# Minibinder mutations against the ferrichrome receptor FcuA

The target is the ferrichrome receptor FcuA from Pseudomonadota.

Target sequence: MSGKEQGKERNRGIEFNAYANLLEGTLRPSFGFTYNKAKLINFPTYADKIVNGIQVTSPRWIAKAAIEWDTPFIKNLTLNSAIQYYGKSYQDAAANYRLPSYTTVDFGAKYIVKVGEKQNVTLRAGIENAFNKYYWQVQRGLYDRSFAVLGMPRTYWANVEYSF

Starting binder: GARAARLRAAGRALMARLFAFFPRRGYRARMRVRRRPGDDDDDEDVTVIVTVLPPDRRYLFTFVFEARGANPLRFSLRIIPLG

Predicted starting complex, target first:
Amino acid sequence: MSGKEQGKERNRGIEFNAYANLLEGTLRPSFGFTYNKAKLINFPTYADKIVNGIQVTSPRWIAKAAIEWDTPFIKNLTLNSAIQYYGKSYQDAAANYRLPSYTTVDFGAKYIVKVGEKQNVTLRAGIENAFNKYYWQVQRGLYDRSFAVLGMPRTYWANVEYSF
Amino acid sequence: GARAARLRAAGRALMARLFAFFPRRGYRARMRVRRRPGDDDDDEDVTVIVTVLPPDRRYLFTFVFEARGANPLRFSLRIIPLG
Repeated sequence: MSGKEQGKERNRGIEFNAYANLLEGTLRPSFGFTYNKAKLINFPTYADKIVNGIQVTSPRWIAKAAIEWDTPFIKNLTLNSAIQYYGKSYQDAAANYRLPSYTTVDFGAKYIVKVGEKQNVTLRAGIENAFNKYYWQVQRGLYDRSFAVLGMPRTYWANVEYSF
Repeated sequence: GARAARLRAAGRALMARLFAFFPRRGYRARMRVRRRPGDDDDDEDVTVIVTVLPPDRRYLFTFVFEARGANPLRFSLRIIPLG
């Protein structure tokens, strides 16, 4: 048994991505989705059992869209938004416990201040999960154990970046 | 260079002052410091994280200072409502 047999994740799926530059590159939408049916093959468990089943850490369907906009009314100001859809997922490999799908929306802004010939200050701020969607995620524990945990709530953030 | 090193040291000192300030006011605070060797010069990657929980426990504040290589320098704040 010395490491010749180890668990594997077999993935079967489709991925699509699209990106555009509109309005002379000032409006940049993007969209992508993945469908991934992952199966655990010969995966060792906490009790040294080998299991085959549905991978329990991610949903089959994930779709994301985002947009960035260099505003015409304020130079060096970029607004952005993103929406993420996560389909149903399973807490257990036998698919007995199903977690509902969810969608979150983010907003953000970036402002660049040129403070010298090579020096910039970039200000960013935003809101993640702007509508405060309560959702569950599957988190892997030790070995093949999984738990449902509450996803991050609406979160506010800001940063200042100095480059020189 | 010497300027980058001074700014990194100033950022670390600022984060240490934040970490020391809050417990004296009844806030719970934790500090984590991560360092990674830099590429071909003396500069290293530094991340300092200070997490603060007010006594009423209604919010979680996370302050992060990051210096990656010689530049840029980044200071961040996240505010997470807990109830």

All structures and changes in binding described here come from computation, not measurement.

## Round 1: L77->Y + R78->E + P81->G

On binder strand 4, L77 pairs its backbone with target A158, R78 forms a salt bridge with target E128, and P81 grazes target P153, R154 and Y156. Predicted binding is much weaker, and no reliable pose emerges. A glutamate facing E128 may turn attraction into repulsion, although the other mutations could contribute. The starting design remains the parent.

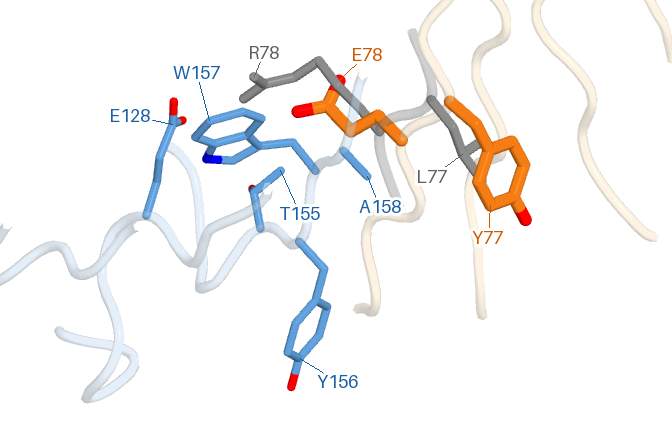
R78->E and L77->Y overlaid on the parent's pose near target E128 and A158, with old side chains gray, new ones orange and target residues blue. These views use one predicted model apiece and draw its polar contacts as dashes; only those that persist from model to model count as bonds in the text.

## Round 2: R78->N + P81->F

Binder R78 bridges to target E128, while P81 lies loosely beside target Y156. The variant is predicted to bind more weakly. In a changed pose, N78 hydrogen-bonds to target N159, and F81 pairs with the backbone of Y156 and rests against Y156 and W157. These contacts apparently do not make up for the original arrangement.

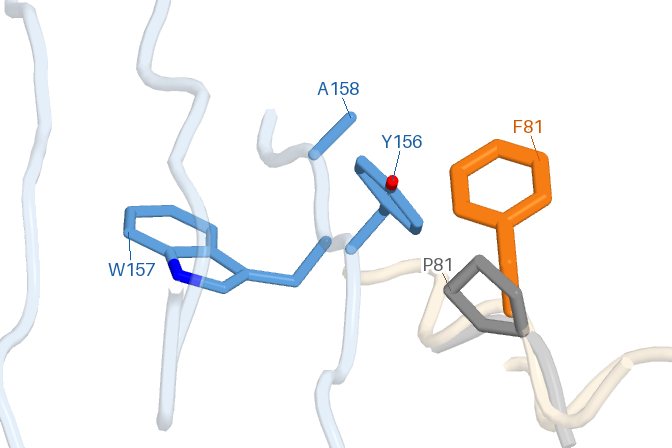
P81->F near target Y156 and W157, with the parent overlaid on the variant's pose.

## Round 3: L7->I + I80->L

Binder L7, in helix 1, touches target F164, and I80 lies against target M152, P153 and T155. Predicted binding weakens. I7 still reaches F164, but L80 loses T155, suggesting that the β-branched isoleucine fits this patch better.

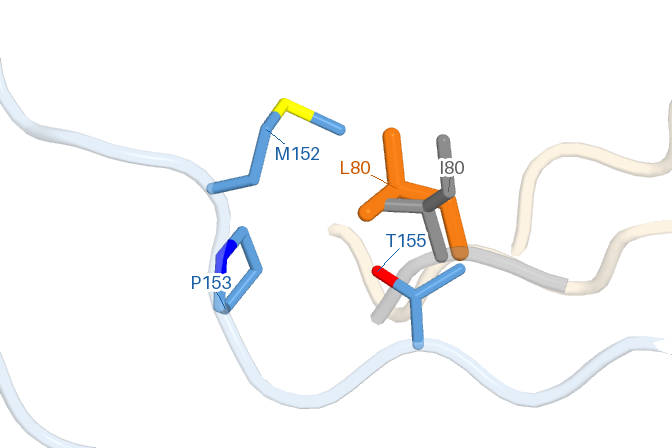
I80->L beside target M152, P153 and T155.

## Round 4: A70->I + P72->F + R78->N

Binder loop residue A70 brushes target F164, P72 contacts target E161 and S163, and R78 pairs with target E128. Binding is predicted to be far weaker. With no dependable pose, added bulk near the strand's start cannot be separated from loss of the arginine.

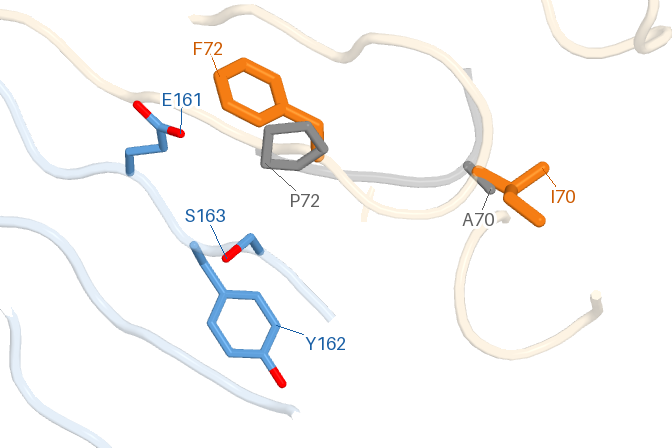
P72->F and A70->I near target E161, Y162 and S163.

## Round 5: F75->L + P81->D

Binder F75 pairs its backbone with target V160, and P81 only skims the target around R154. Predicted binding is stronger, and this variant becomes the parent. L75 keeps the pairing, while D81 adds a backbone hydrogen bond and a salt bridge to R154. Unlike proline, aspartate offers both an amide hydrogen and a negative charge, which plausibly secures this end of the strand, though L75 may also help.

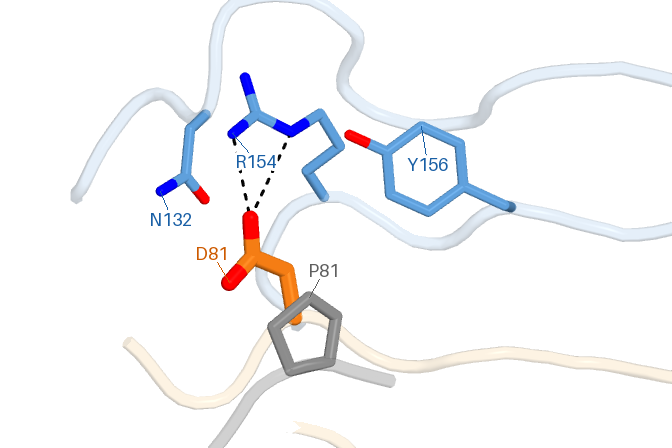
P81->D near target N132, R154 and Y156.

## Round 6: L7->I + R74->N + R78->Y

Binder L7 now rests on target Y162. R74 bridges to target E161 but sits near the like-charged R124, and R78 contacts target E128 and T155. Predicted binding is essentially unchanged, so the parent stays. I7 touches Y162 and F164, Y78 lies on T155 and W157, and binder N74, L75 and S76 hydrogen-bond to target N159. These gains may offset the lost salt bridges.

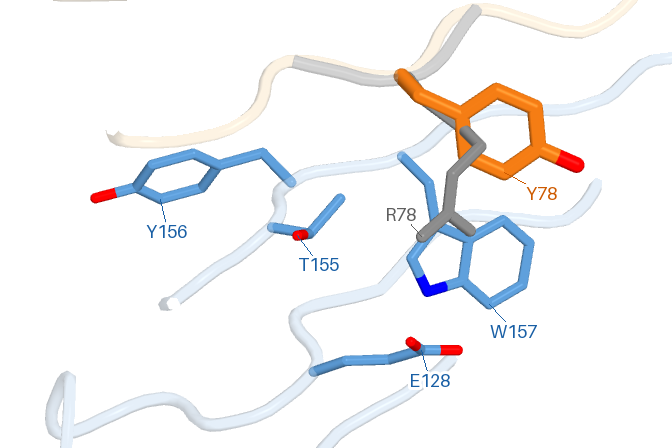
R78->Y near target E128, T155 and W157.

## Round 7: R3->N + L7->M + L77->M + I79->T

Binder R3 hydrogen-bonds to target Y162, which L7 also touches. L77 and I79 pair with target A158 and Y156, and I79 also leans on Y156. The result is much weaker predicted binding. M7 reaches Y162 and F164 and both backbone pairings survive, but N3 loses contact, T79 gives up the packing, and binder D81 no longer nestles against target R154. Lost side-chain support is a likely cause.

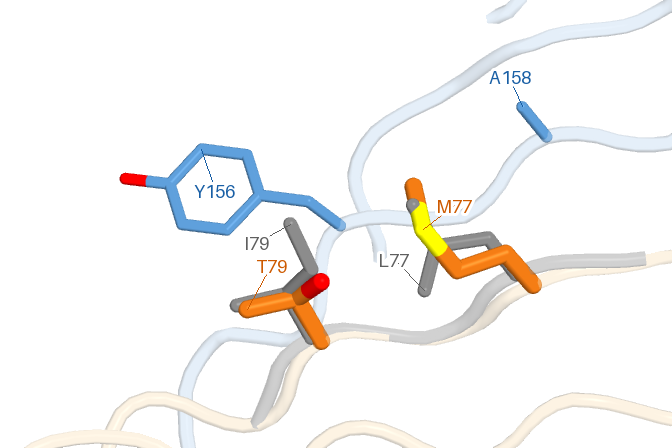
I79->T and L77->M beside target Y156 and A158.

## Round 8: A70->F + N71->D + S76->R

In this parent, binder A70 and N71 graze target F164, and S76 grazes target A158 and N159. The model predicts weaker binding. R76 settles against N159, while F70 and D71 make no lasting contact. D71 might be repelled by the target chain's terminal carboxylate, but the contacts give no clear explanation.

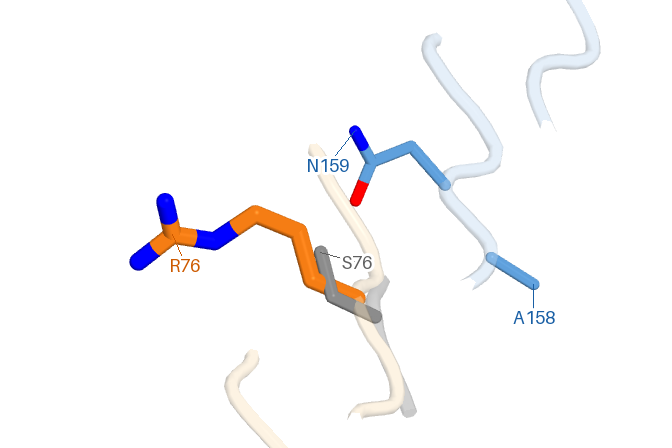
S76->R beside target A158 and N159.

## Round 9: A5->R + A16->R + T62->I + V64->T

Binder A5 and A16, in helix 1, and T62 and V64, in strand 3, have no persistent target contact. Predicted binding strengthens, and all four mutations are carried forward. The new residues also stay clear of the target, so contacts do not explain the gain; an effect on the binder's own fold is possible.

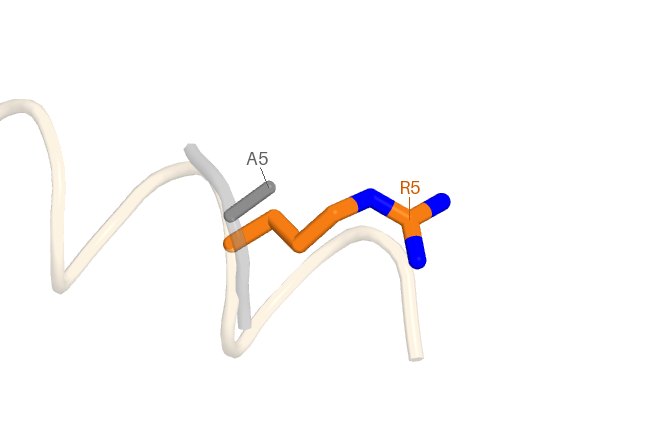
A5->R, with no target residue near enough to show.

## Round 10: L7->I + S76->N + D81->Y

Binder L7 touches target Y162, S76 brushes target A158 and N159, and D81 forms its salt bridge with target R154. Predicted binding is far weaker. I7 keeps Y162, N76 hydrogen-bonds to N159, and Y81 retains the backbone bond and meets target N132. The salt bridge disappears, however, as does binder R3's hydrogen bond to Y162, and these losses probably outweigh the gains.

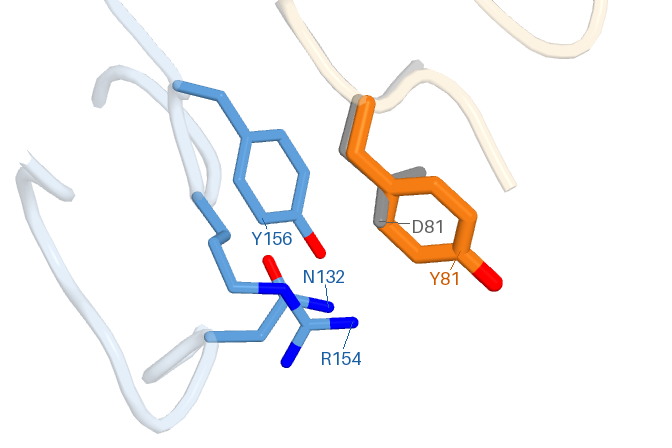
D81->Y near target N132, R154 and Y156.

## Round 11: R74->N + L75->Y + I79->F

Binder R74 contacts target N159 and bridges to E161, L75 pairs with target V160, and I79 sits against target Y156. Binding comes out weaker in the prediction. N74 and the Y75 backbone hydrogen-bond to N159, strand pairing persists, and F79 still touches Y156. Since round 6 tolerated N74, the larger rings may fit poorly, or the lost salt bridge may go uncompensated here.

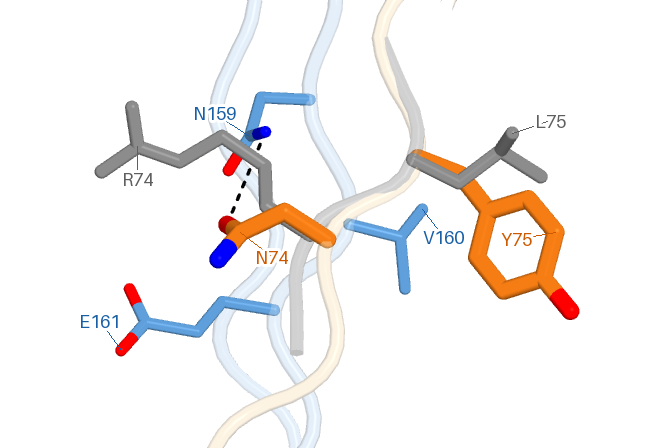
R74->N and L75->Y beside target N159, V160 and E161.

## Round 12: P54->S + P72->R

Binder P54 lies in a loop with no steady target contact, and P72 touches target S163. Predicted binding holds about level, and neither mutation is kept. S54 stays off the target, R72 bridges to target E161, and binder N71 gains backbone pairing with target F164. The contacts do not reveal why this brings no net benefit.

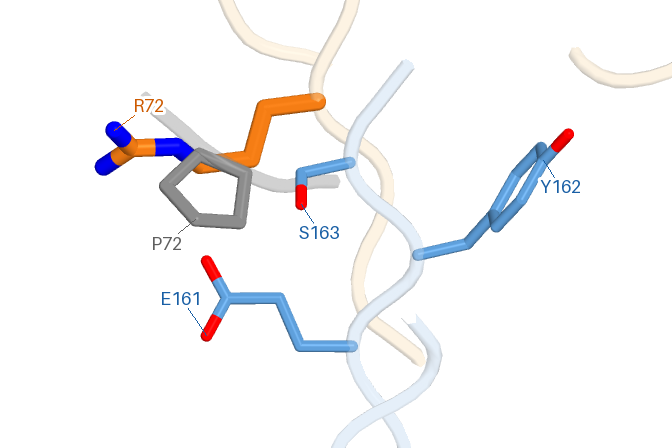
P72->R near target E161, Y162 and S163.

## Round 13: A4->T + L7->A + L73->K + D81->N

Binder A4, L7 and L73 cluster around target Y162 and F164, with L73 also pairing with the Y162 backbone. D81 holds target R154. Weaker binding is predicted, in a different pose. T4 loses contact, A7 scarcely reaches F164, K73 pairs with F164, and N81 pairs with Y156. Thinning the hydrophobic cluster while removing the charge at the other end may let the strand slip.

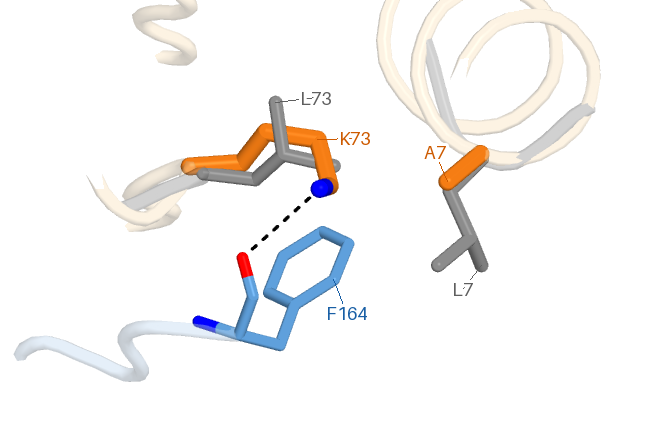
L73->K and L7->A near target F164, with the parent overlaid on the variant's pose.

## Round 14: R74->K + L75->R + S76->R + R78->W

Binder R74 and R78 bridge to target E161 and E128, L75 pairs with target V160, and S76 skims target A158 and N159. Predicted binding becomes much weaker, and the binder cannot be placed reliably. R75 may put a charge on the strand's hydrophobic face, but no single mutation can be blamed.

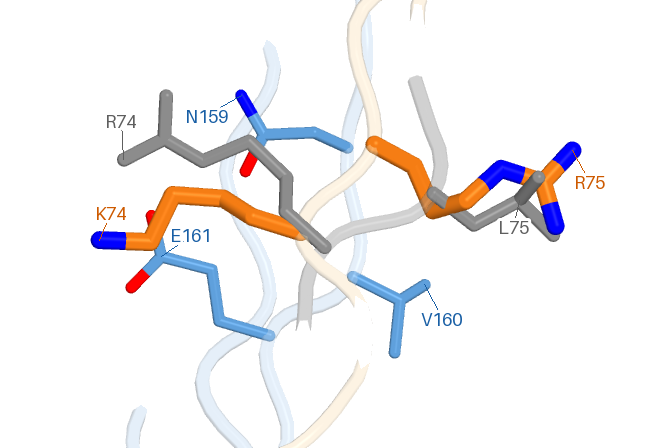
L75->R and R74->K overlaid on the parent's pose near target N159, V160 and E161.

## Round 15: F19->Y + P72->R + L73->V

Binder F19, in helix 1, has no stable target contact. P72 touches target S163, and L73 pairs with target Y162 and contacts Y162 and F164. Stronger binding is predicted, making this the new parent. Y19 stays off the target, R72 bridges to target E161, and V73 keeps Y162. Binder R3 and L7 now reach F164, and N71 pairs with its backbone. Because R72 brought no net gain in round 12, Y19 or V73 probably matters; the smaller, strand-favoring valine may let the helix close in.

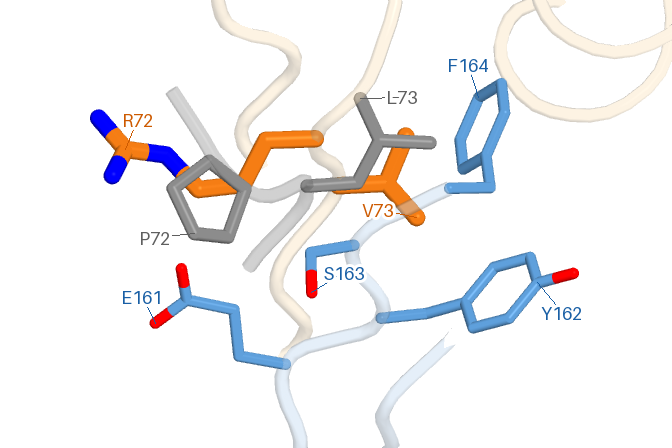
L73->V and P72->R beside target E161, Y162, S163 and F164.

## Round 16: A4->D + L7->R + R74->Y + S76->I

Binder A4 touches target F164, L7 touches Y162 and F164, R74 bridges to target E161, and S76 grazes target A158 and N159. Predicted binding is far weaker. R7 keeps both aromatic contacts and hydrogen-bonds to Y162, and I76 remains marginal. D4 loses contact, as does binder R3, and Y74 touches E161 without a salt bridge. The new charges may disturb the helix's fit against the aromatic patch.

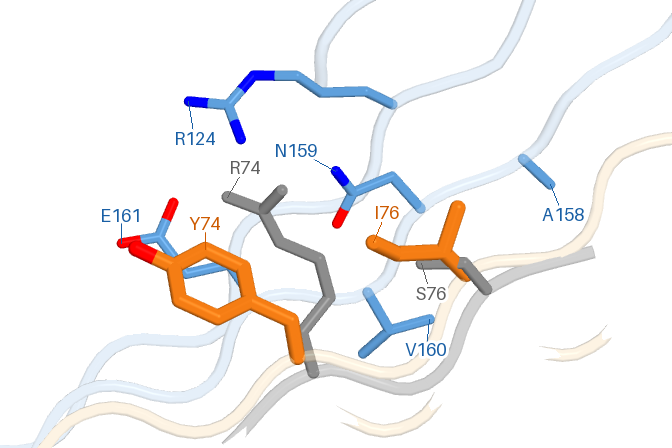
R74->Y and S76->I near target R124, N159 and E161.

## Round 17: N71->Y + L75->R + L77->M + R78->Q

Binder N71 hydrogen-bonds to and rests on target F164, L75 and L77 pair with target V160 and A158, and R78 contacts target E128 and T155. The prediction is for much weaker binding, with no trustworthy pose. As in round 14, R75 may suit the strand poorly, although changes at 71, 77 and 78 confound that reading.

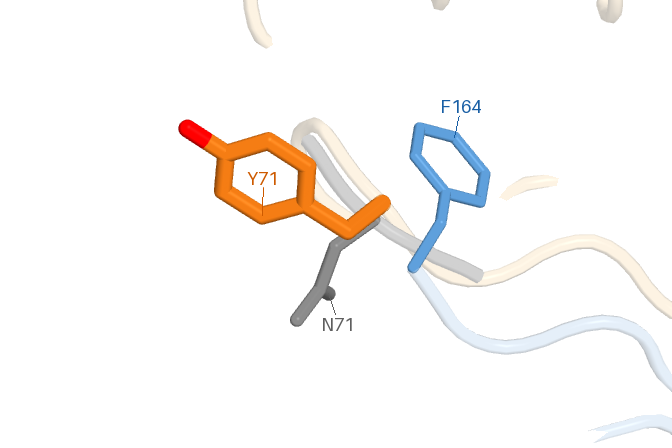
N71->Y overlaid on the parent's pose near target F164.

## Final design

The best design is the round 15 variant, carrying A5->R + A16->R + F19->Y + T62->I + V64->T + P72->R + L73->V + F75->L + P81->D. Its predicted binding is much stronger than the starting design's, and its interface is modelled with confidence.

Final binder: GARARRLRAAGRALMRRLYAFFPRRGYRARMRVRRRPGDDDDDEDVTVIVTVLPPDRRYLFIFTFEARGANRVRLSLRIIDLG

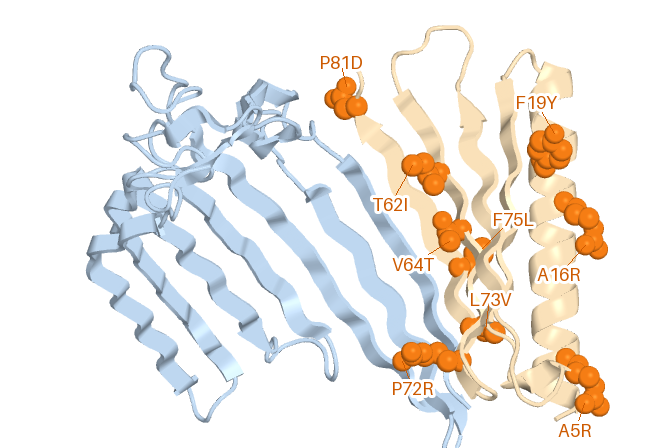
The final complex, with the target pale blue, the binder pale orange and side chains that differ from the start as orange spheres.

## What the target wants from a binder

The predictions favor a strand running antiparallel to the target's last strand, with binder positions 71, 73, 75, 77, 79 and 81 pairing with target F164, Y162, V160, A158, Y156 and R154. Aliphatic side chains suit 73, 75, 77 and 79, and isoleucine at 80 fits target M152 and P153. At the other end, binder R3, A4, L7 and N71 gather around the Y162 and F164 patch.

Complementary charges are also favored: aspartate at 81 for target R154, arginines at 72 and 74 for E161, and arginine at 78 for E128. The salt bridges at 74 and 78 appear replaceable when other contacts compensate, as with N74 and Y78 together.

Variants that lose D81, put an acid at 78, add charge at 4, 7, 73 or 75, or place bulky residues at 70 or 71 all have weaker predicted binding. These changes are best avoided, though each was tested only alongside other mutations.